Client: The target is a LysR family substrate-binding domain-containing protein from Streptomyces: MDVAYVRRPVQEDGLELRPLYREPRVAMLPDGHRLAGKQEVSLADLDGETWLHYADPRPGDLPIRTIEEKFECVAAGTAITLVPRSVAEQYSRPDISYVPVTDAEPDQVLLAWAAGRPSPLITAFVDAAQSLG

The starting antibody Fv is: VH: EVKLVESGPELKKPGETVKISCKASGFKLTNFKMNWVKQAPGKGLKWMGWINAGTGETTYADDFKGRFAFSLETSASTAYLQINNLKNEDTATYFCARDSPFGHSFHYWGQGTTLTVSS VL: DIVMTQAPATLSVTPGDRVSLSCRASQSILDTLYWYQQKSHESPRLLLKYADELDSGIPSRFSGSGSGSDFTLTINSVEPEDVGMYYCQNHDYYSSTFGGGTKLEIK

Here is the predicted structure of the unmutated complex.
């Protein structure tokens, strides 16, 4: 059974997609950043910052390797980025701070599988995954 | 304050070239993609594509591959739309619009540049 | 290519009316659907993100609903200043399409 989790944007050609959930994005900042420790910020508060260039979604992103690279860039103080709240909850470092961003567009997680591939098993799996959140 | 200010109206003849500017202020242009949107008189909005101001990468919608070129002058915080070999059908208002980080909403728009192409 | 179809083409209303504008995608776009208002001779103004999230500064009389391929913009109590064109848009890294628009006018 070939079902994958994907995040937006995703190239939809040849794929069936089912939304699972949306989650907010938070700012990922160096610990000493001037905005570290705020309860929340807006995108306007971040307009003067240097952002990671690969923050644009790309086909086939691999979250684990991408996350480690993001951590190192931000910890070094060279850039900031936005990450899904779930990433902030899973990966804690003393040299990284996370701040909610009130007006950031949410991240969406979907299940994806090959189009035109009828499978009651895939459908049952997807329905179960959506019920668990 | 984020602002996008486009160059003034243009009157051109078929076969000429035009270069429309979009000057950004209040943010680092290199952090964002600049989108271009065409609106012919009395018609709806048509997305033309974007340029990633950080990488220089471009994407053009199918109808705008060929005669249209996006470019940047990052030291002047300015994005450009160039249209070569102008045709009467290029008569339109052209907007620049900044996307949001990791998003696709256009919260910030230029005021539009009106281009008239006539014999 | 995704086609965005808006209906009705024109909506004539009385101030205070509750109105609904339809946007339908030719295939599922899930919830990557944005709504814009454009008043005469002005730039478009972002109203809603992700189908149902108000942009900052937008009055609460605007609301959105829908997912997949059928979306609705609702204005709970139309005001004279709401006259203009309304566009839906699907926009992501690989595709972007505006709908044809709905004209809102006062009777």
């Amino acid at each position: 059974m070939d079902v994958a989790y994907v995040r937006r944007p995703v190239q939809e050609d040849g794929l069936e997609l089912r939304p699972l959930y949306r989650e907010p994005r938070v700012a990922m900042l160096p610990d000493g950043h001037r905005l570290a420790g705020k309860q929340e910020v807006s995108l306007a508060d971040l307009d003067g910052e240097t952002w990671l260039h690969y923050a644009d979604p790309r086909p086939g992103d691999l979250p684990i390797r991408t996350i480690e690279e993001k951590f190192e860039c931000v910890a070094a103080g060279t850039a900031i980025t936005l990450v899904p709240r779930s990433v902030a909850e899973q990966y804690s470092r003393p040299d990284i701070s996370y701040v909610p961003v009130t007006d950031a567009e949410p991240d969406q997680v979907l299940l994806a599988w090959a189009a035109g591939r009828p499978s009651p098993l895939i459908t049952a799996f997807v329905d179960a995954a959506q019920s668990l959140g | 304050e984020v602002k996008l200010v486009e160059s003034g109206p243009e009157l051109k003849k078929p076969g000429e070239t035009v270069k429309i500017s979009c000057k950004a202020s209040g943010f680092k242009l290199t952090n964002f993609k600049m989108n271009w949107v065409k609106q012919a008189p009395g018609k709806g909005l048509k997305w033309m594509g974007w340029i990633n101001a950080g990488t220089g990468e471009t994407t053009y919608a199918d109808d705008f591959k060929g005669r249209f070129a996006f470019s940047l002058e990052t030291s002047a915080s300015t994005a450009y739309l160039q249209i070569n070999n102008l045709k009467n059908e290029d008569t339109a208002t052209y907007f620049c619009a900044r996307d949001s980080p990791f998003g696709h909403s256009f919260h910030y728009w230029g005021q539009g540049t009106t281009l008239t192409v006539s014999s | 290519d995704i086609v965005m179809t808006q209906a009705p083409a024109t909506l004539s209303v009385t101030p205070g009316d509750r109105v609904s504008l339809s946007c339908r995608a030719s295939q599922s776009i899930l919830d990557t659907l944005y709504w814009y208002q454009q008043k005469s001779h002005e730039s478009p103004r972002l109203l809603l993100k992700y189908a149902d999230e108000l942009d900052s500064g937008i009055p609460s009389r605007f609301s959105g609903s829908g997912s997949g391929s059928d979306f609705t913009l609702t204005i709970n109590s139309v005001e004279p200043e709401d006259v203009g064109m309304y566009y839906c848009q699907n926009h992501d890294y690989y595709s972007s399409t505006f709908g044809g628009g709905t004209k809102l006018e006062i009777k």

Where does it sit?

Consultant: The heavy chain covers the target's D47 to D56 stretch, the light chain lies over P19, R22 and P106, and both meet E105. Numbering is sequential along each chain; antibody residues are marked heavy or light, and the rest are the target's. Every structure and effect here is computed, with no binding measured. Each candidate is compared with the template, the best design so far.

Client: Light D31 in CDR-L1 salt-bridges R22, and light Y50 in CDR-L2 rests against R22, E105 and P106. What about light D31→E with light Y50→F?

Consultant: This candidate is a better predicted binder and becomes the template. Light E31 keeps the salt bridge, while light F50 contacts R22, P106 and Q108 and hydrogen-bonds to R22 through the backbone. The hydroxyl seems dispensable, but neither edit can be credited alone.

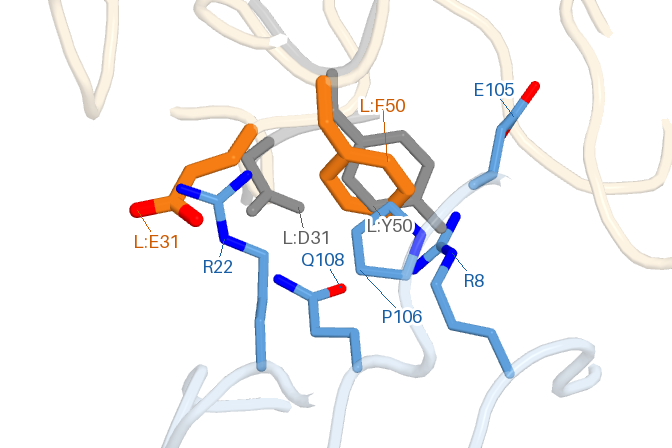
Light D31→E and Y50→F near R22, P106 and Q108, with old side chains gray, new ones orange and target residues blue. These views use one predicted model apiece and draw its polar contacts as dashes; the text counts only contacts that most of the models share.

Client: Heavy N31 in CDR-H1 touches W51 and makes backbone hydrogen bonds with E49 and H53. How does heavy N31→H fare?

Consultant: It is level by the score, so the template stays. Histidine loses those bonds but lies against T50 and W51, which may compensate.

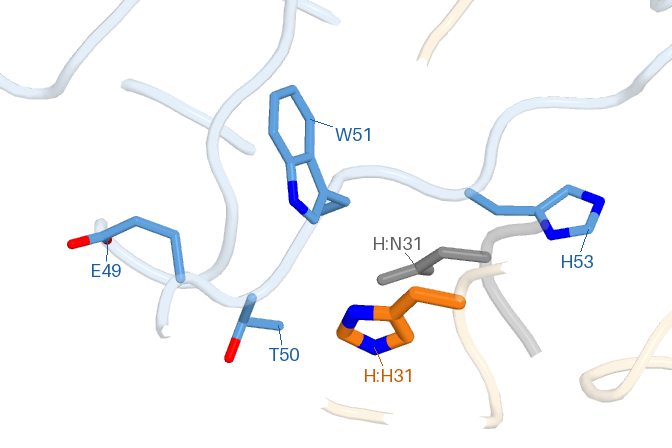
Heavy N31→H beside E49, T50, W51 and H53.

Client: Heavy P101 in CDR-H3 nestles against L43 and W51. And heavy P101→R?

Consultant: That is expected to hurt. Arginine keeps W51 and bonds to the L52 backbone, but leaves L43, and heavy K28 loses its bond to T50. A compact, rigid ring probably suits this hydrophobic patch better than a long, charged chain.

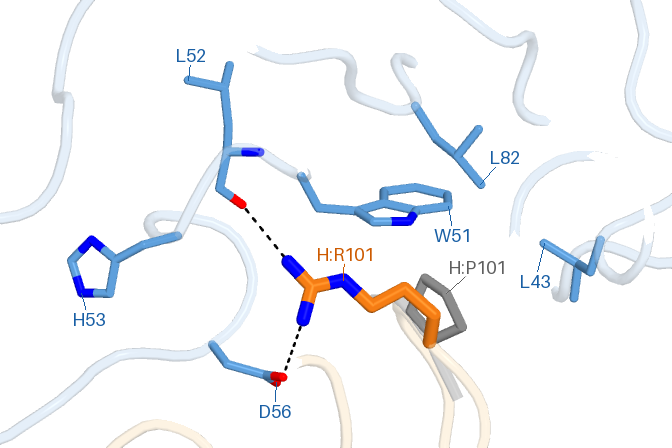
Heavy P101→R near L43, W51 and L52.

Client: Light L30 in CDR-L1 contacts L17, P19 and L110, with a backbone hydrogen bond to Q108. What does light L30→F do?

Consultant: It gives a poorer predicted binder. The ring meets L17, R18 and P19 but loses L110 and Q108, suggesting it is too bulky to sit where leucine does.

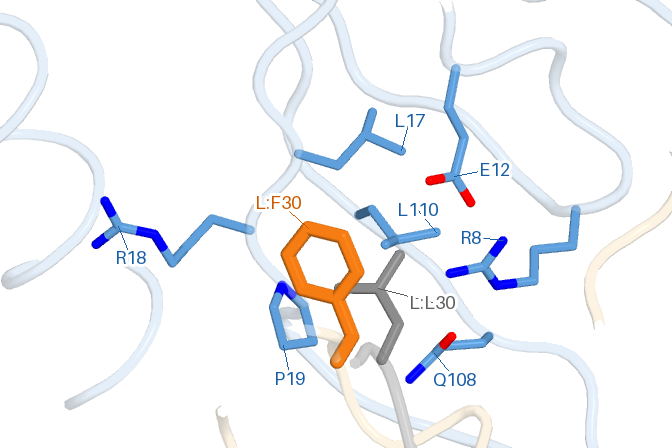
Light L30→F among L17, R18, P19, Q108 and L110.

Client: Heavy Y108 in CDR-H3 hydrogen-bonds to D47. Suppose we take heavy Y108→K?

Consultant: The candidate is inferior by the score. Despite its opposite charge, lysine finds no lasting contact with D47 or any other target residue. The stiffer tyrosine likely holds its donor in place better.

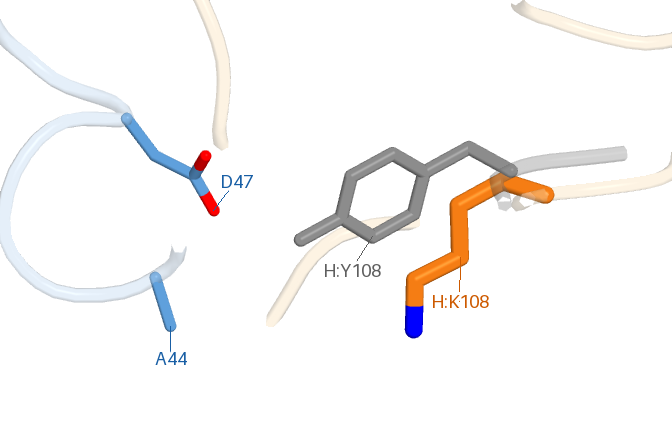
Heavy Y108→K near A44 and D47.

Client: Back to heavy N31, with its contacts to E49, W51 and H53. What of heavy N31→D?

Consultant: It is predicted to improve binding and is carried into the template. Aspartate lies against W51 and hydrogen-bonds to its backbone. Heavy G26 gains a backbone bond with G48, and salt bridges join heavy K33 to D56 and heavy E57 to R58, while the links from heavy K28 to T50 and heavy R98 to D47 disappear. A short hydrogen-bond acceptor may let the heavy chain settle more favorably.

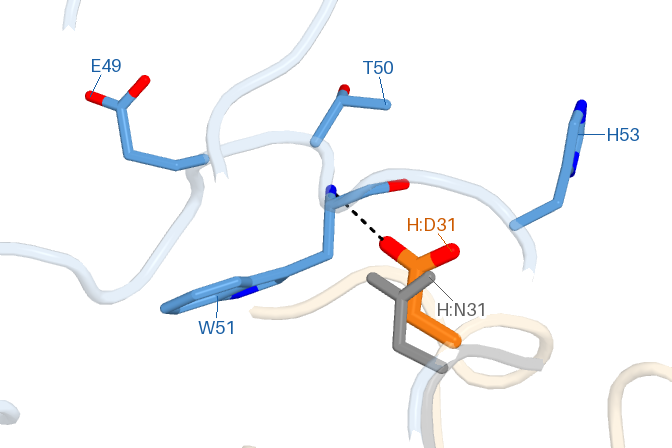
Heavy N31→D beside E49, T50, W51 and H53.

Client: With heavy D31 now bonded to the W51 backbone, how about heavy D31→K?

Consultant: Binding is predicted to be severely impaired. No reliable placement emerges, so contacts cannot explain it. Plausibly, lysine is too long, and its amine cannot accept the backbone hydrogen bond.

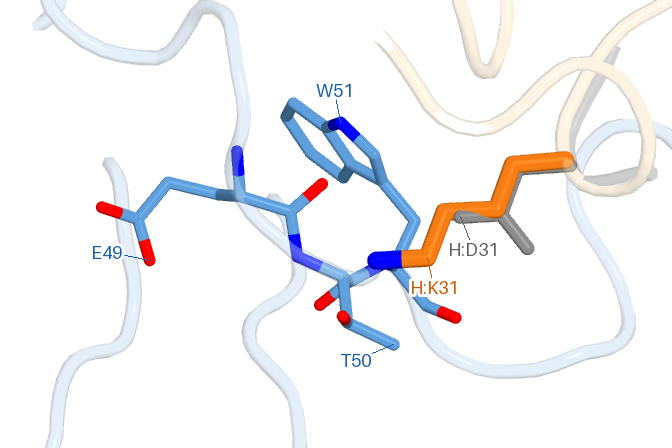
Heavy D31→K overlaid on the template's pose, near E49, T50 and W51.

Client: Heavy E57 in CDR-H2 forms the salt bridge with R58. What follows from heavy E57→D?

Consultant: Predicted binding is essentially unchanged, as is the template. The shorter acid only grazes R58, so that bridge probably contributes little.

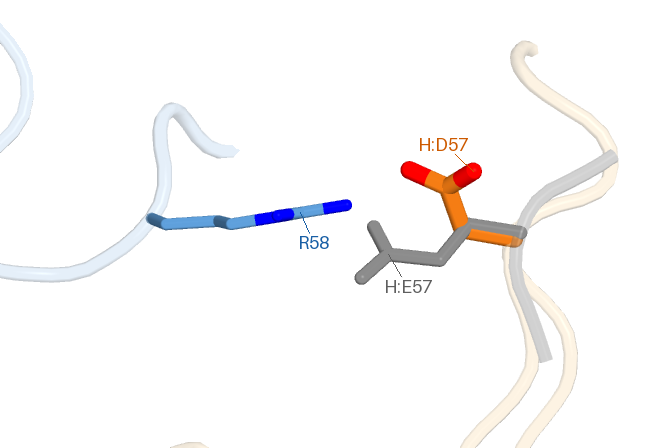
Heavy E57→D opposite R58.

Client: Light Y93 in CDR-L3 bonds to the D56 backbone and leans on D56, R58 and P59. And light Y93→H?

Consultant: It is expected neither to help nor to hurt, and is not kept. Histidine makes no persistent contact, and light Y94 leaves P59. This edge of the interface appears tolerant.

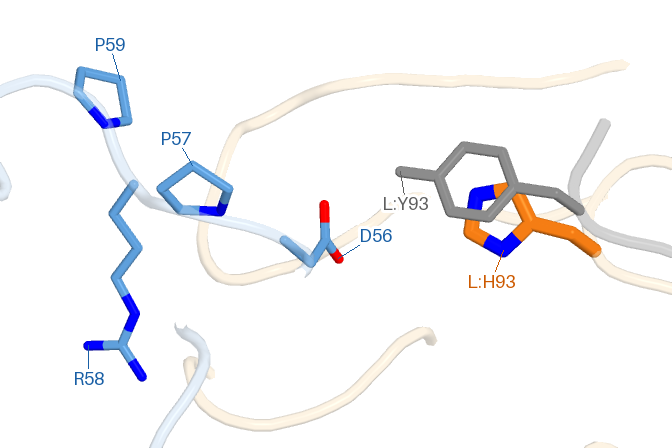
Light Y93→H near D56, R58 and P59.

Client: Light F50 lies against R22, P106 and Q108. Where does light F50→D leave us?

Consultant: With a poorer predicted binder. Aspartate touches P106 but loses R22 and Q108, and sits close to the acidic E105. Repulsion and the missing ring are both likely costs.

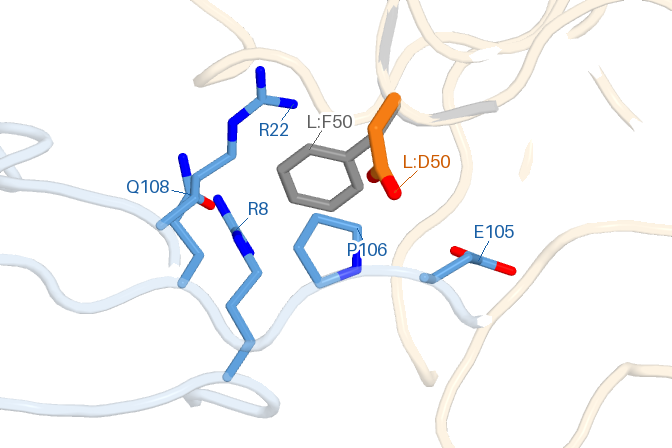
Light F50→D near R22, E105, P106 and Q108.

Client: Consider light L30→E with light F50→S. The leucine covers L17, P19 and L110; the ring covers R22, P106 and Q108.

Consultant: Together they are expected to hurt. Light E30 salt-bridges R8 and keeps P19 but loses L17 and L110, while light S50 scarcely reaches the target. Light E53 also loses R22 and P106. Reduced hydrophobic packing may outweigh the new bridge, though the edits' shares cannot be separated.

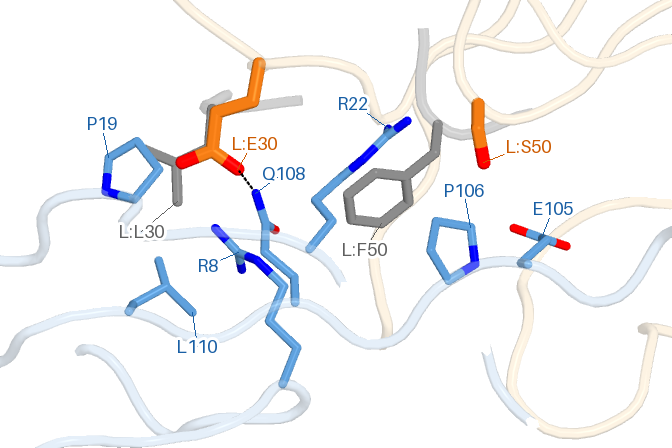
Light L30→E and F50→S near R8, P19, R22, P106 and L110.

Client: Light Y34 in CDR-L1 touches and hydrogen-bonds to E105. What about light Y34→K?

Consultant: By the score, it is inferior. Lysine does salt-bridge E105, but heavy S100 loses its bond to that glutamate and heavy S105 loses its backbone bond. The new charge seems to disturb a network shared by both chains.

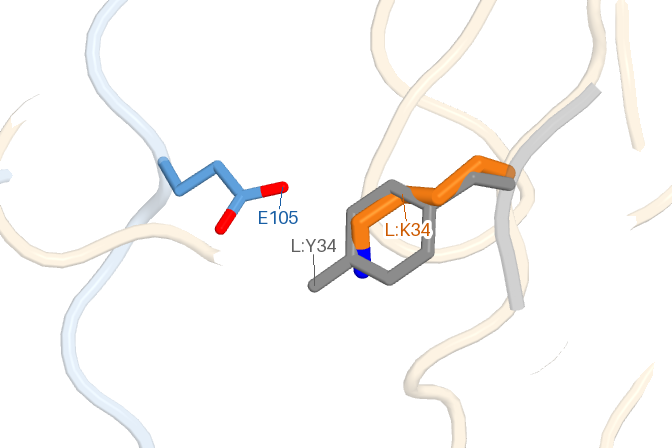
Light Y34→K beside E105.

Client: Heavy D31 holds W51, and heavy E57 pairs with R58. How do heavy D31→E and heavy E57→P fare together?

Consultant: The candidate is a far poorer predicted binder, with no dependable docking to inspect. Glutamate may be too long beside W51, or proline may distort CDR-H2; the pair cannot tell us which.

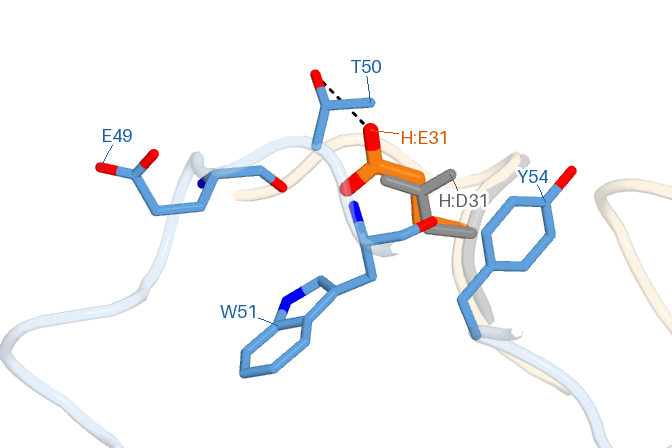
Heavy D31→E near E49, T50, W51 and Y54.

Client: Light E53 in CDR-L2 salt-bridges R22 and contacts P106. What does light E53→M bring?

Consultant: It is superior by the score and joins the template. Methionine keeps P106 and gives up the bridge, though light E31 and light D52 pair with R22. Heavy F102 gains contact with D56, while heavy K33 and light Y93 lose theirs. A nonpolar chain may suit the proline better and ease crowding among acids.

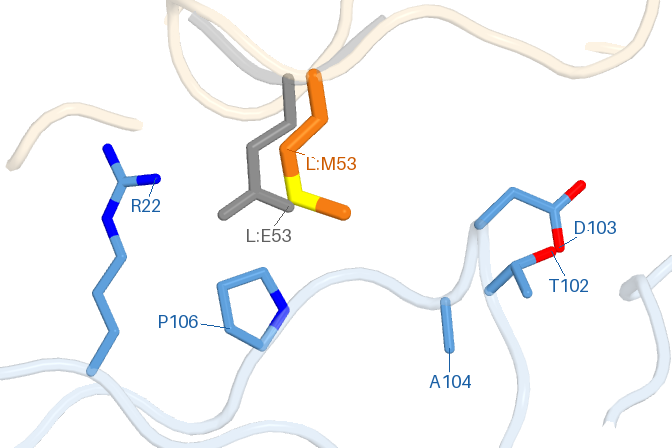
Light E53→M near R22, D103 and P106.

Client: Which design is best overall?

Consultant: The one carrying heavy N31→D, light D31→E, light Y50→F and light E53→M: VH: EVKLVESGPELKKPGETVKISCKASGFKLTDFKMNWVKQAPGKGLKWMGWINAGTGETTYADDFKGRFAFSLETSASTAYLQINNLKNEDTATYFCARDSPFGHSFHYWGQGTTLTVSS VL: DIVMTQAPATLSVTPGDRVSLSCRASQSILETLYWYQQKSHESPRLLLKFADMLDSGIPSRFSGSGSGSDFTLTINSVEPEDVGMYYCQNHDYYSSTFGGGTKLEIK

It is a far better predicted binder than the start, although its modelled interface is only moderately certain.

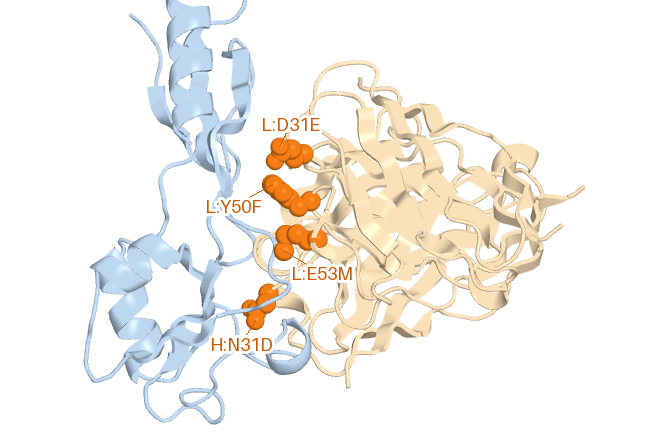
The final complex, target pale blue and binder pale orange, with side chains that differ from the start as orange spheres.

Client: So what does this target want?

Consultant: Around W51, the predictions favor a short acid at heavy 31 and compact proline at heavy 101, alongside the untested ring of heavy F102. They favor leucine at light 30 against L17, P19 and L110, and nonpolar phenylalanine and methionine at light 50 and 53 over P106, with acids at light 31 and 52 facing R22. E105 is served by neutral donors, light Y34 and heavy S100 and S105, and D47 by heavy Y108. Heavy 57 and light 93 tolerate the modest changes tried.

The predictions disfavor long, positive side chains at heavy 31 and 101, extra bulk at light 30, an acid at light 50, and lysine in place of the tyrosines at light 34 and heavy 108. Although much of the site is acidic, none of the added positive charges is predicted to improve binding.